# Substitutions in a minibinder against a Brevundimonas MarR regulator

The target was a MarR-family DNA-binding transcriptional regulator from Brevundimonas.

Target sequence: MAYDATTGAAPRRSRRRNALLEALELFRAADPNVRLSTVLAFLYLCENEGFCISELAAASGMTLATASRASRSLIAPGAPGALAPALGLAELRPLGKVRALHLSPAGRDLRDRLDATIVQATTII

Starting binder sequence: SRRERILEELERAGEELAEALINDPDLRKVPDEEAKWMAYSVMHRRGVEDEEESKELYEFFMKKAEERLKELRQ

Computed backbone of the complex, before any changes:
């Protein structure tokens, strides 16, 4: 709704930031050292619950090894195959001989916060 | 062909596994589990459902990973 004063438009609500910055701050709050590949893997998961790491790799263009490691960084600490920091934003469910990726409750909460940030963003980058 | 494409994809994935093993000092994160994750995800995406074919393709994947690992460790 509101944007910065250089446009001469309506006053802004408090400290507004562009949608991209706000989204990145949410990821930084989850892990100050998060890798871009992990961020991308989460975002592709938000649109493709139930896919496996080969489908993640195909959709994102990352290598299969990168997709595997990013996915393992998203599951809960202590889960089989988890790779530190293991953010707990995803969970693995069996699907025959593969494991399908799904959002965890925490991952769904983060997605909802990201959606809210983007829908409410009215400022430029 | 489709089978040639599957074999090419599995060969590349096996080489990626070997490279990851060299670059990851924590080998206790279960190379066998990661190998299964990678290989079977490729087979799933490519529609490989036959159990005998899956076993052949997994063995091919592992062979390529082992060959690459030997190259990297020399």
């Amino acid at each position: 709704m509101a944007y910065d004063a250089t446009t001469g438009a309506a006053p802004r609500r408090s400290r507004r930031r562009n949608a991209l910055l706000e989204a990145l701050e949410l990821f930084r709050a989850a892990d100050p050292n998060v890798r871009l590949s992990t961020v991308l893997a989460f975002l592709y998961l938000c649109e493709n619950e139930g896919f496996c790491i080969s489908e993640l790799a195909a959709a994102s263009g990352m290598t299969l090894a990168t997709a595997s490691r990013a996915s393992r960084s998203l599951i809960a600490p202590g889960a089989p195959g988890a790779l530190a920091p293991a953010l707990g934003l995803a969970e693995l469910r069996p699907l025959g001989k593969v494991r399908a990726l799904h959002l965890s409750p925490a991952g769904r909460d983060l997605r909802d916060r990201l959606d809210a940030t983007i829908v409410q963003a009215t400022t430029i980058i | 062909s489709r089978r040639e494409r599957i074999l090419e994809e599995l060969e590349r994935a096996g080489e990626e596994l070997a490279e990851a093993l060299i670059n990851d000092p924590d080998l206790r994160k279960v190379p066998d589990e990661e190998a299964k994750w990678m290989a079977y995800s490729v087979m799933h995406r490519r529609g490989v459902e036959d159990e005998e074919e899956s076993k052949e393709l997994y063995e091919f994947f592992m062979k390529k990973a082992e060959e690459r690992l030997k190259e990297l460790r020399q």

All structures here were computed models, and every binding outcome was predicted from them rather than measured.

## Step 1: E16->R/E51->D

With E16->R/E51->D, predicted affinity fell sharply. In the binder's first helix, E16 had hydrogen-bonded to the backbone of target L64, while E51 in the third helix had only grazed target K97. The variant could not be placed reliably. Arginine cannot replace a carboxylate as a hydrogen-bond acceptor, which may explain the loss, but the substitutions were not separated. The starting design remained the running best.

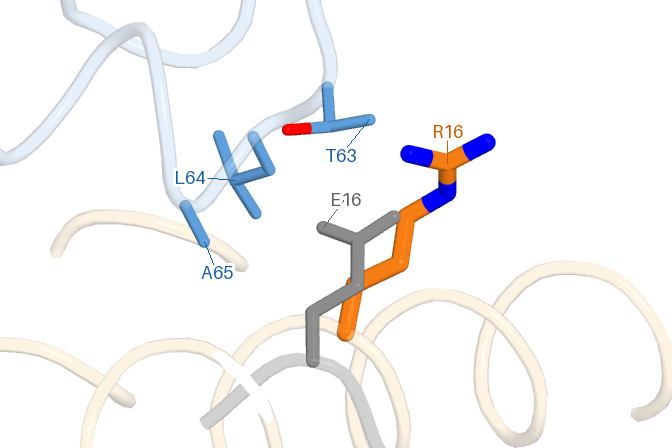
E16->R laid onto the earlier pose near target T63, L64 and A65, with the old side chain gray, the new one orange and target residues blue. In every panel, a dashed line is a polar contact in that particular model; a bond that most other predictions lack is treated as absent in the text.

## Step 2: L27->M/W37->M

Computed binding went up with L27->M/W37->M, and both were carried forward. In the binder's second helix, W37 had rested against target I53, S71, R72, L92 and R99. M37 kept I53, R72 and L92 and added S68, suggesting that a flexible hydrophobic chain suited this partly nonpolar patch. Binder position 27 had no stable contact before or after, though it could have contributed indirectly.

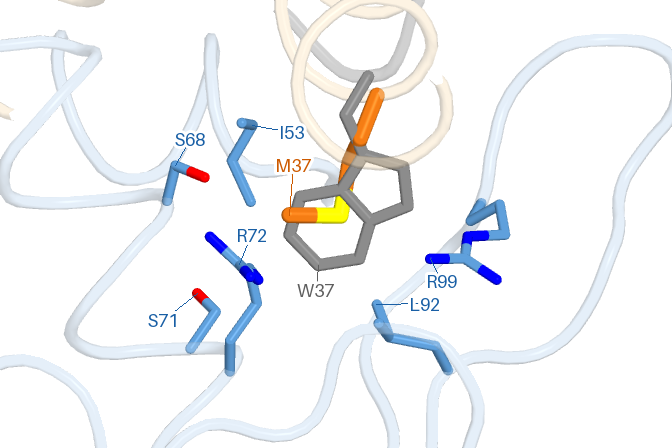
W37->M among target I53, S68, S71, R72, L92 and R99.

## Step 3: Y40->S/R45->T

The pair Y40->S/R45->T was expected to reduce affinity and was dropped. Binder Y40 had lain against target K97, whereas the small serine only brushed K97 and V98. Binder R45 had contacted target S54 and E55, hydrogen-bonding to S54; threonine reached only E55. Either shortening could have been responsible.

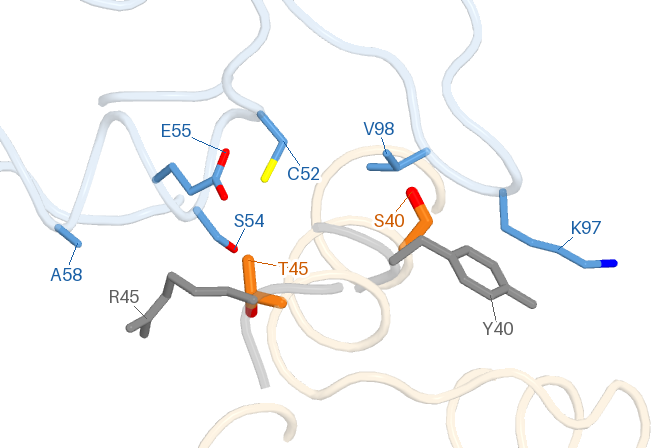
Y40->S and R45->T with target S54, E55, K97 and V98.

## Step 4: E33->D/R45->V

Predicted affinity rose with E33->D/R45->V, giving a new running best. Binder E33 had by then only skimmed target R99. The shorter D33 formed salt bridges with target R72 and R99 and a hydrogen bond to the G81 backbone, apparently placing its charge better.

Binder V45 lost arginine's hydrogen bond but stayed against target S54 and E55. Nearby, binder S41 exchanged its bond to the S54 backbone for bonds to that residue's side chain, joined by the binder's V42 backbone. Either region could have supplied the gain.

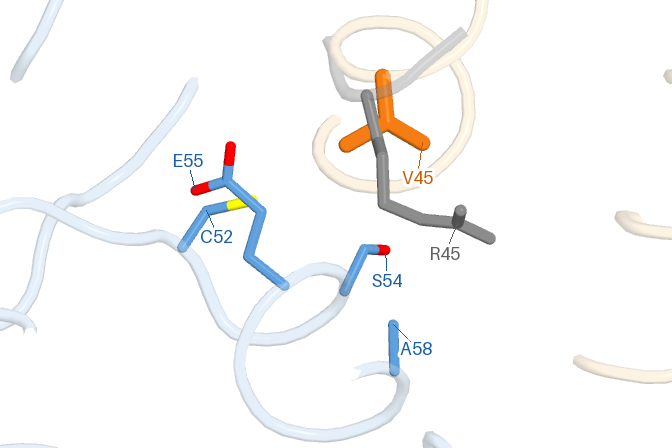
R45->V beside target C52, S54, E55 and A58.

## Step 5: L17->I/M38->K

Computed binding went down steeply with L17->I/M38->K, and neither was kept. Binder M38 had covered target L64, A65 and S68, while L17 had scarcely reached A65. The variant had no dependable binding geometry. Placing a charge against a largely nonpolar surface was a plausible cause, although the branched isoleucine might also have disturbed the first helix.

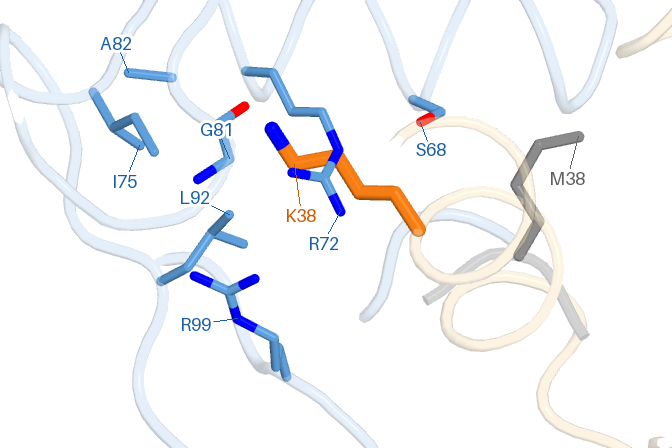
M38->K laid onto the earlier pose, with target S68, R72, I75, L92 and R99.

## Step 6: L17->M/D33->N

After L17->M/D33->N, predicted affinity fell and the running best stood. Binder N33 made only glancing contact with target P80, G81 and R99, losing aspartate's salt bridges and its bond to G81. Because asparagine is nearly the same size, this pointed to a need for the charge. Binder M17 also lost a faint contact with target A65.

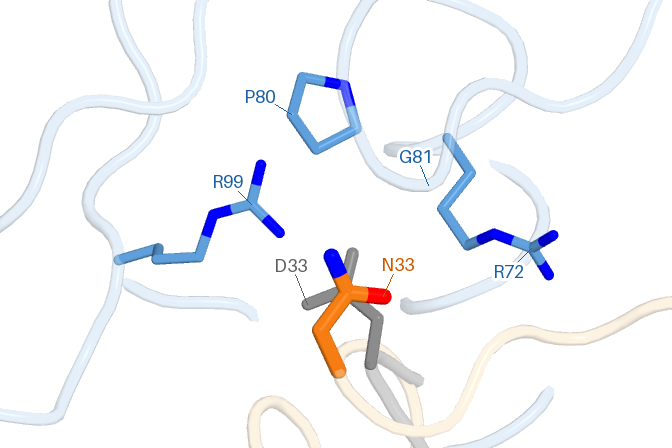
D33->N near target R72, P80, G81 and R99.

## Step 7: D24->E/E34->L

The substitutions D24->E/E34->L were expected to reduce affinity and were set aside. In the binder's loop, E24 gained a salt bridge to target R69 that D24 lacked in the running best. Binder L34 still lay against target R72 but lost glutamate's hydrogen bond to S68 and salt bridge to R69, and binder M38 also left S68. Those losses seemingly outweighed the new bridge.

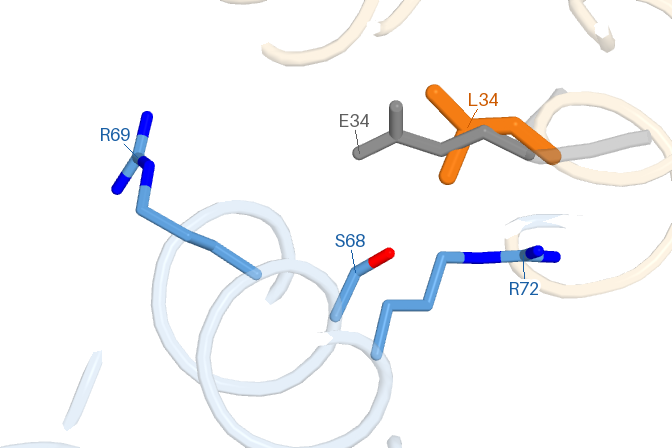
E34->L facing target S68, R69 and R72.

## Step 8: D33->Y/H44->F

With D33->Y/H44->F, computed binding went down markedly, so the pair was discarded. Binder Y33 leaned on target P80 and G81 and hydrogen-bonded to R99, but the salt bridges were gone. Binder F44 extended histidine's contact with target V98 to L95, while the binder's S41 backbone lost its bond to target S54. The missing charge seemed a likelier cause than the added nonpolar contact.

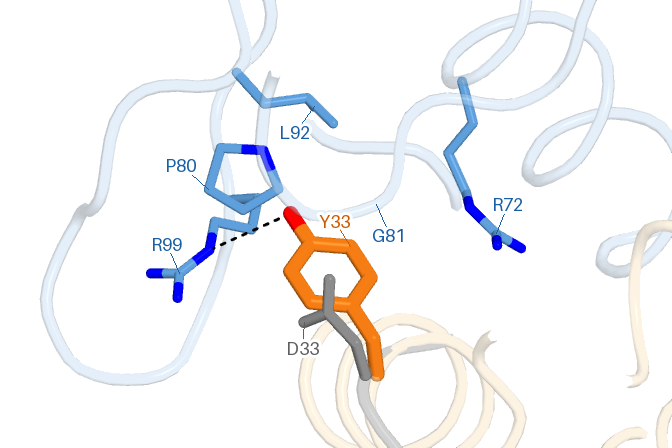
D33->Y with target R72, P80, G81, L92 and R99.

## Step 9: D24->H/D33->G

Predicted affinity fell a long way with D24->H/D33->G, leaving the running best unchanged. Binder position 24 had no persistent contact in either form, and G33 lost all of aspartate's interactions. Glycine may also have loosened the second helix. Added packing between binder E34 and target S68 evidently did not compensate.

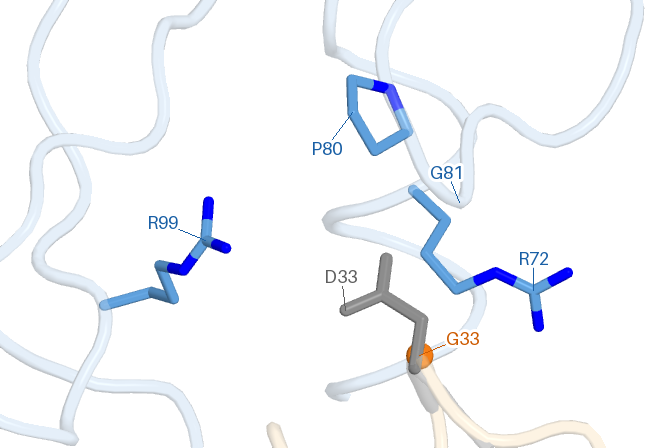
D33->G beside target R72, P80, G81 and R99.

## Step 10: L21->W/Y40->W

Computed binding went down with L21->W/Y40->W, which was not retained. Binder W40 lay against target K97 as tyrosine had, gaining no partner for its larger ring. Binder W21 lost leucine's marginal contact with target R69. These small differences did not clearly explain the decline.

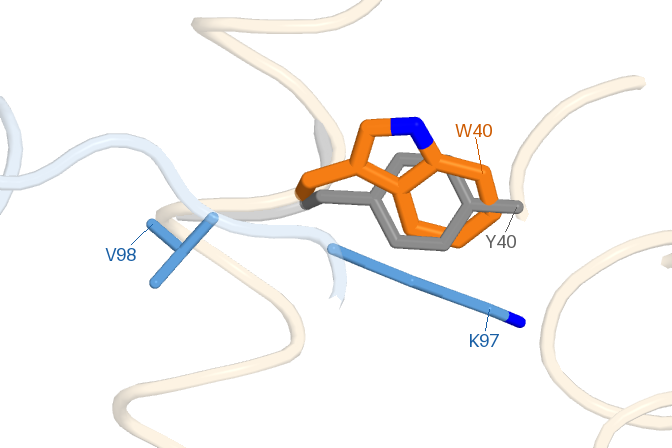
Y40->W next to target K97 and V98.

## Step 11: D33->E/E34->K

The combination D33->E/E34->K was expected to reduce affinity greatly and was dropped. The binder's acidic pair had engaged target R69, R72 and R99, and the variant yielded no trustworthy placement. Lysine probably met repulsion from those arginines, while the longer glutamate undid part of step 4.

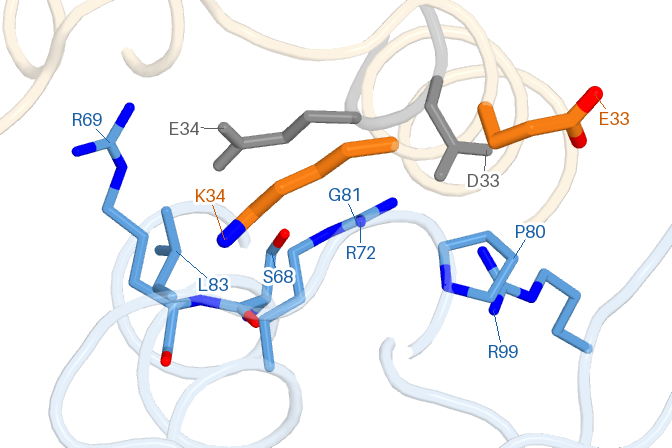
D33->E and E34->K laid onto the earlier pose, near target S68, R69, R72 and R99.

## Step 12: D33->A/Y40->L

For D33->A/Y40->L, predicted affinity fell heavily, and the running best held. The modeled complex was too uncertain to assign contacts. Alanine could not have preserved the salt bridges from binder D33 to target R72 and R99, a likely cost. The effect of removing the binder's Y40 ring from target K97 could not be separated out.

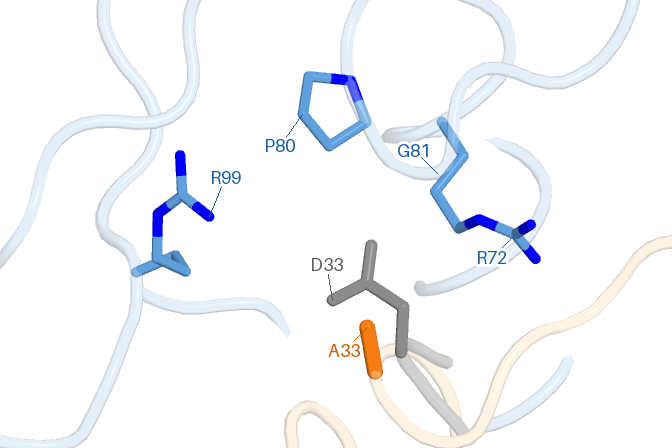
D33->A with target R72, P80, G81 and R99.

## Step 13: E34->D/M43->L

With E34->D/M43->L, computed binding went down and neither was adopted. Binder D34 formed salt bridges to target R69 and R72 but lost the hydrogen bond to S68, and neighboring D33 lost its bridge to target R99. Binder position 43 made no lasting contact either way. Charge alone therefore appeared insufficient at position 34.

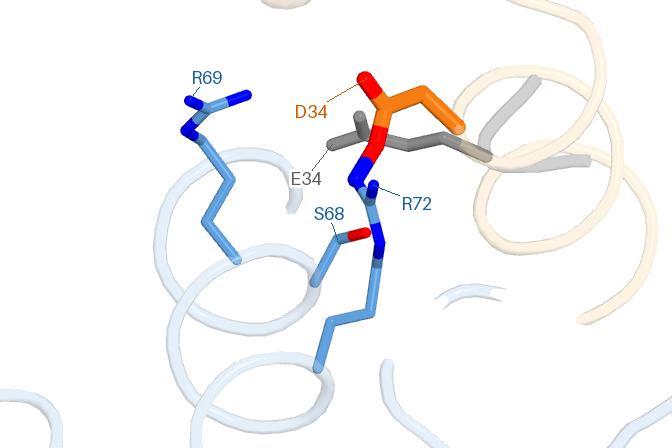
E34->D near target S68, R69 and R72.

## Step 14: A20->V/E34->D

Predicted affinity fell with A20->V/E34->D, so the running best stayed. This time binder D34 kept the bond to target S68 but bridged to R72 in place of R69. Binder A20 had sat against R69, whereas valine only grazed it and A65. Binder M27 gained contact with target R72, and M38 lost S68. Both aspartate variants suggested a preference for glutamate's reach, though neither isolated it.

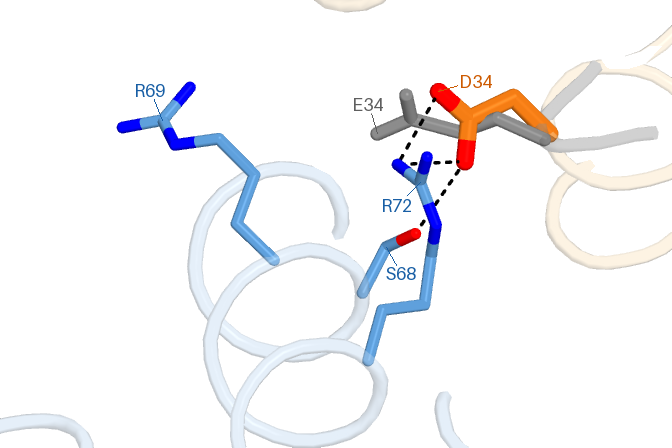
E34->D alongside target S68, R69 and R72.

## Step 15: P31->A/H44->Y

The pair P31->A/H44->Y was expected to enhance affinity substantially and entered the running best. Binder H44 had contacted only target V98; tyrosine spread across C52, L95 and V98, plausibly covering this nonpolar patch more fully.

Binder position 31 had no stable contact in either form, but replacing proline may have reshaped the start of the second helix. There, D26 gained a salt bridge to target R69 and contact with L83, and binder M27 reached R69. Meanwhile binder E34 and M37 lost packing against target R72, and M38 against S68. Either substitution, or both, could have driven the gain.

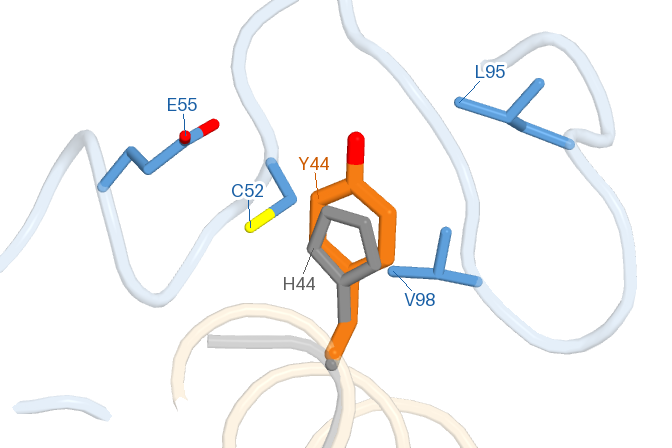
H44->Y among target C52, E55, L95 and V98.

## Step 16: E34->L/Y40->P

Computed binding went down after E34->L/Y40->P, and both were discarded. Binder E34 had hydrogen-bonded to target S68 and paired with R72; leucine merely brushed them. Binder P40 only skimmed target K97 and V98 and may have strained the helix. The binder's D33 backbone gained a bond to R72, but M27 withdrew from target R72 and L83.

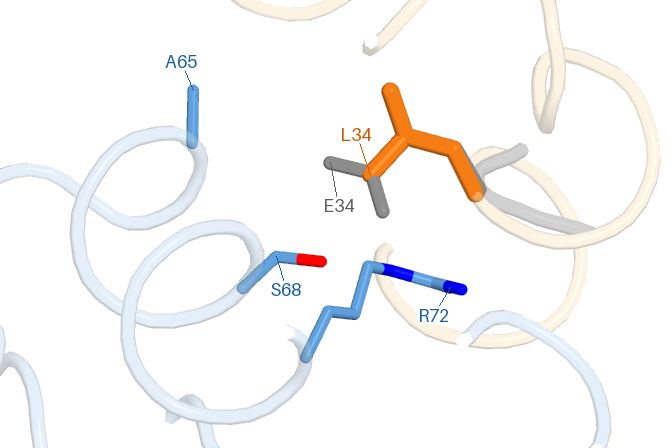
E34->L with target A65, S68 and R72.

## Step 17: Y40->I/E51->M

Predicted affinity was essentially unchanged by Y40->I/E51->M, and the running best was retained. Binder I40 kept contact with target K97 and added V98, while M51 gave up the salt bridge that E51 had by then formed with K97. The effects may have cancelled, or both may have been small.

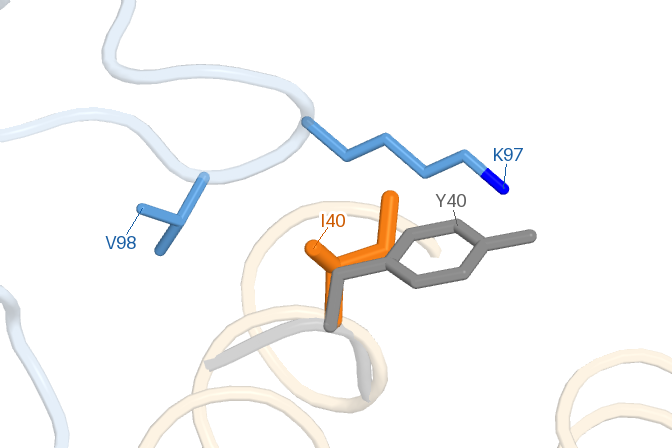
Y40->I beside target K97 and V98.

## Final design: L27->M/P31->A/E33->D/W37->M/H44->Y/R45->V

The overall best came from step 15 and included the substitutions from steps 2 and 4. Its predicted affinity was far above that of the start, and its interface was modeled with confidence.

Final binder sequence: SRRERILEELERAGEELAEALINDPDMRKVADDEAKMMAYSVMYVRGVEDEEESKELYEFFMKKAEERLKELRQ

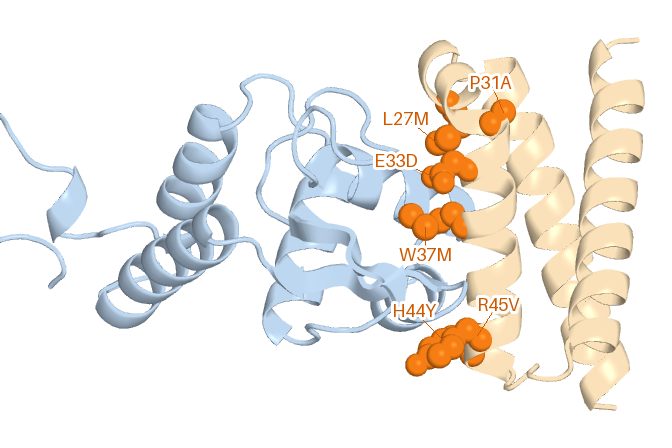
The whole final complex, with the target pale blue, the binder pale orange and side chains differing from the start as orange spheres.

## What the predictions favored

The binder's second helix carried most of the interface, though paired substitutions left each position's preference an inference. The predictions favored acids facing the target's arginines: aspartate at binder position 33 for R72 and R99, and glutamate at 34 for S68 and R72. Binder D24 and D26 paired with target R69, and binder E16 bonded to the target backbone at L64 and A65.

Further along the helix, they favored methionine at 37 against target I53, L92 and R99, methionine at 38 against L64 and A65, and tyrosine at 44 over C52, L95 and V98. Binder S41 and the V42 backbone hydrogen-bonded to target S54, with a compact valine at 45 alongside. Position 40, facing target K97, appeared to accept tyrosine or isoleucine.

The predictions argued against removing or lengthening the acid at binder position 33, shortening or neutralizing it at 34, and placing positive charge at 16, 34 or 38.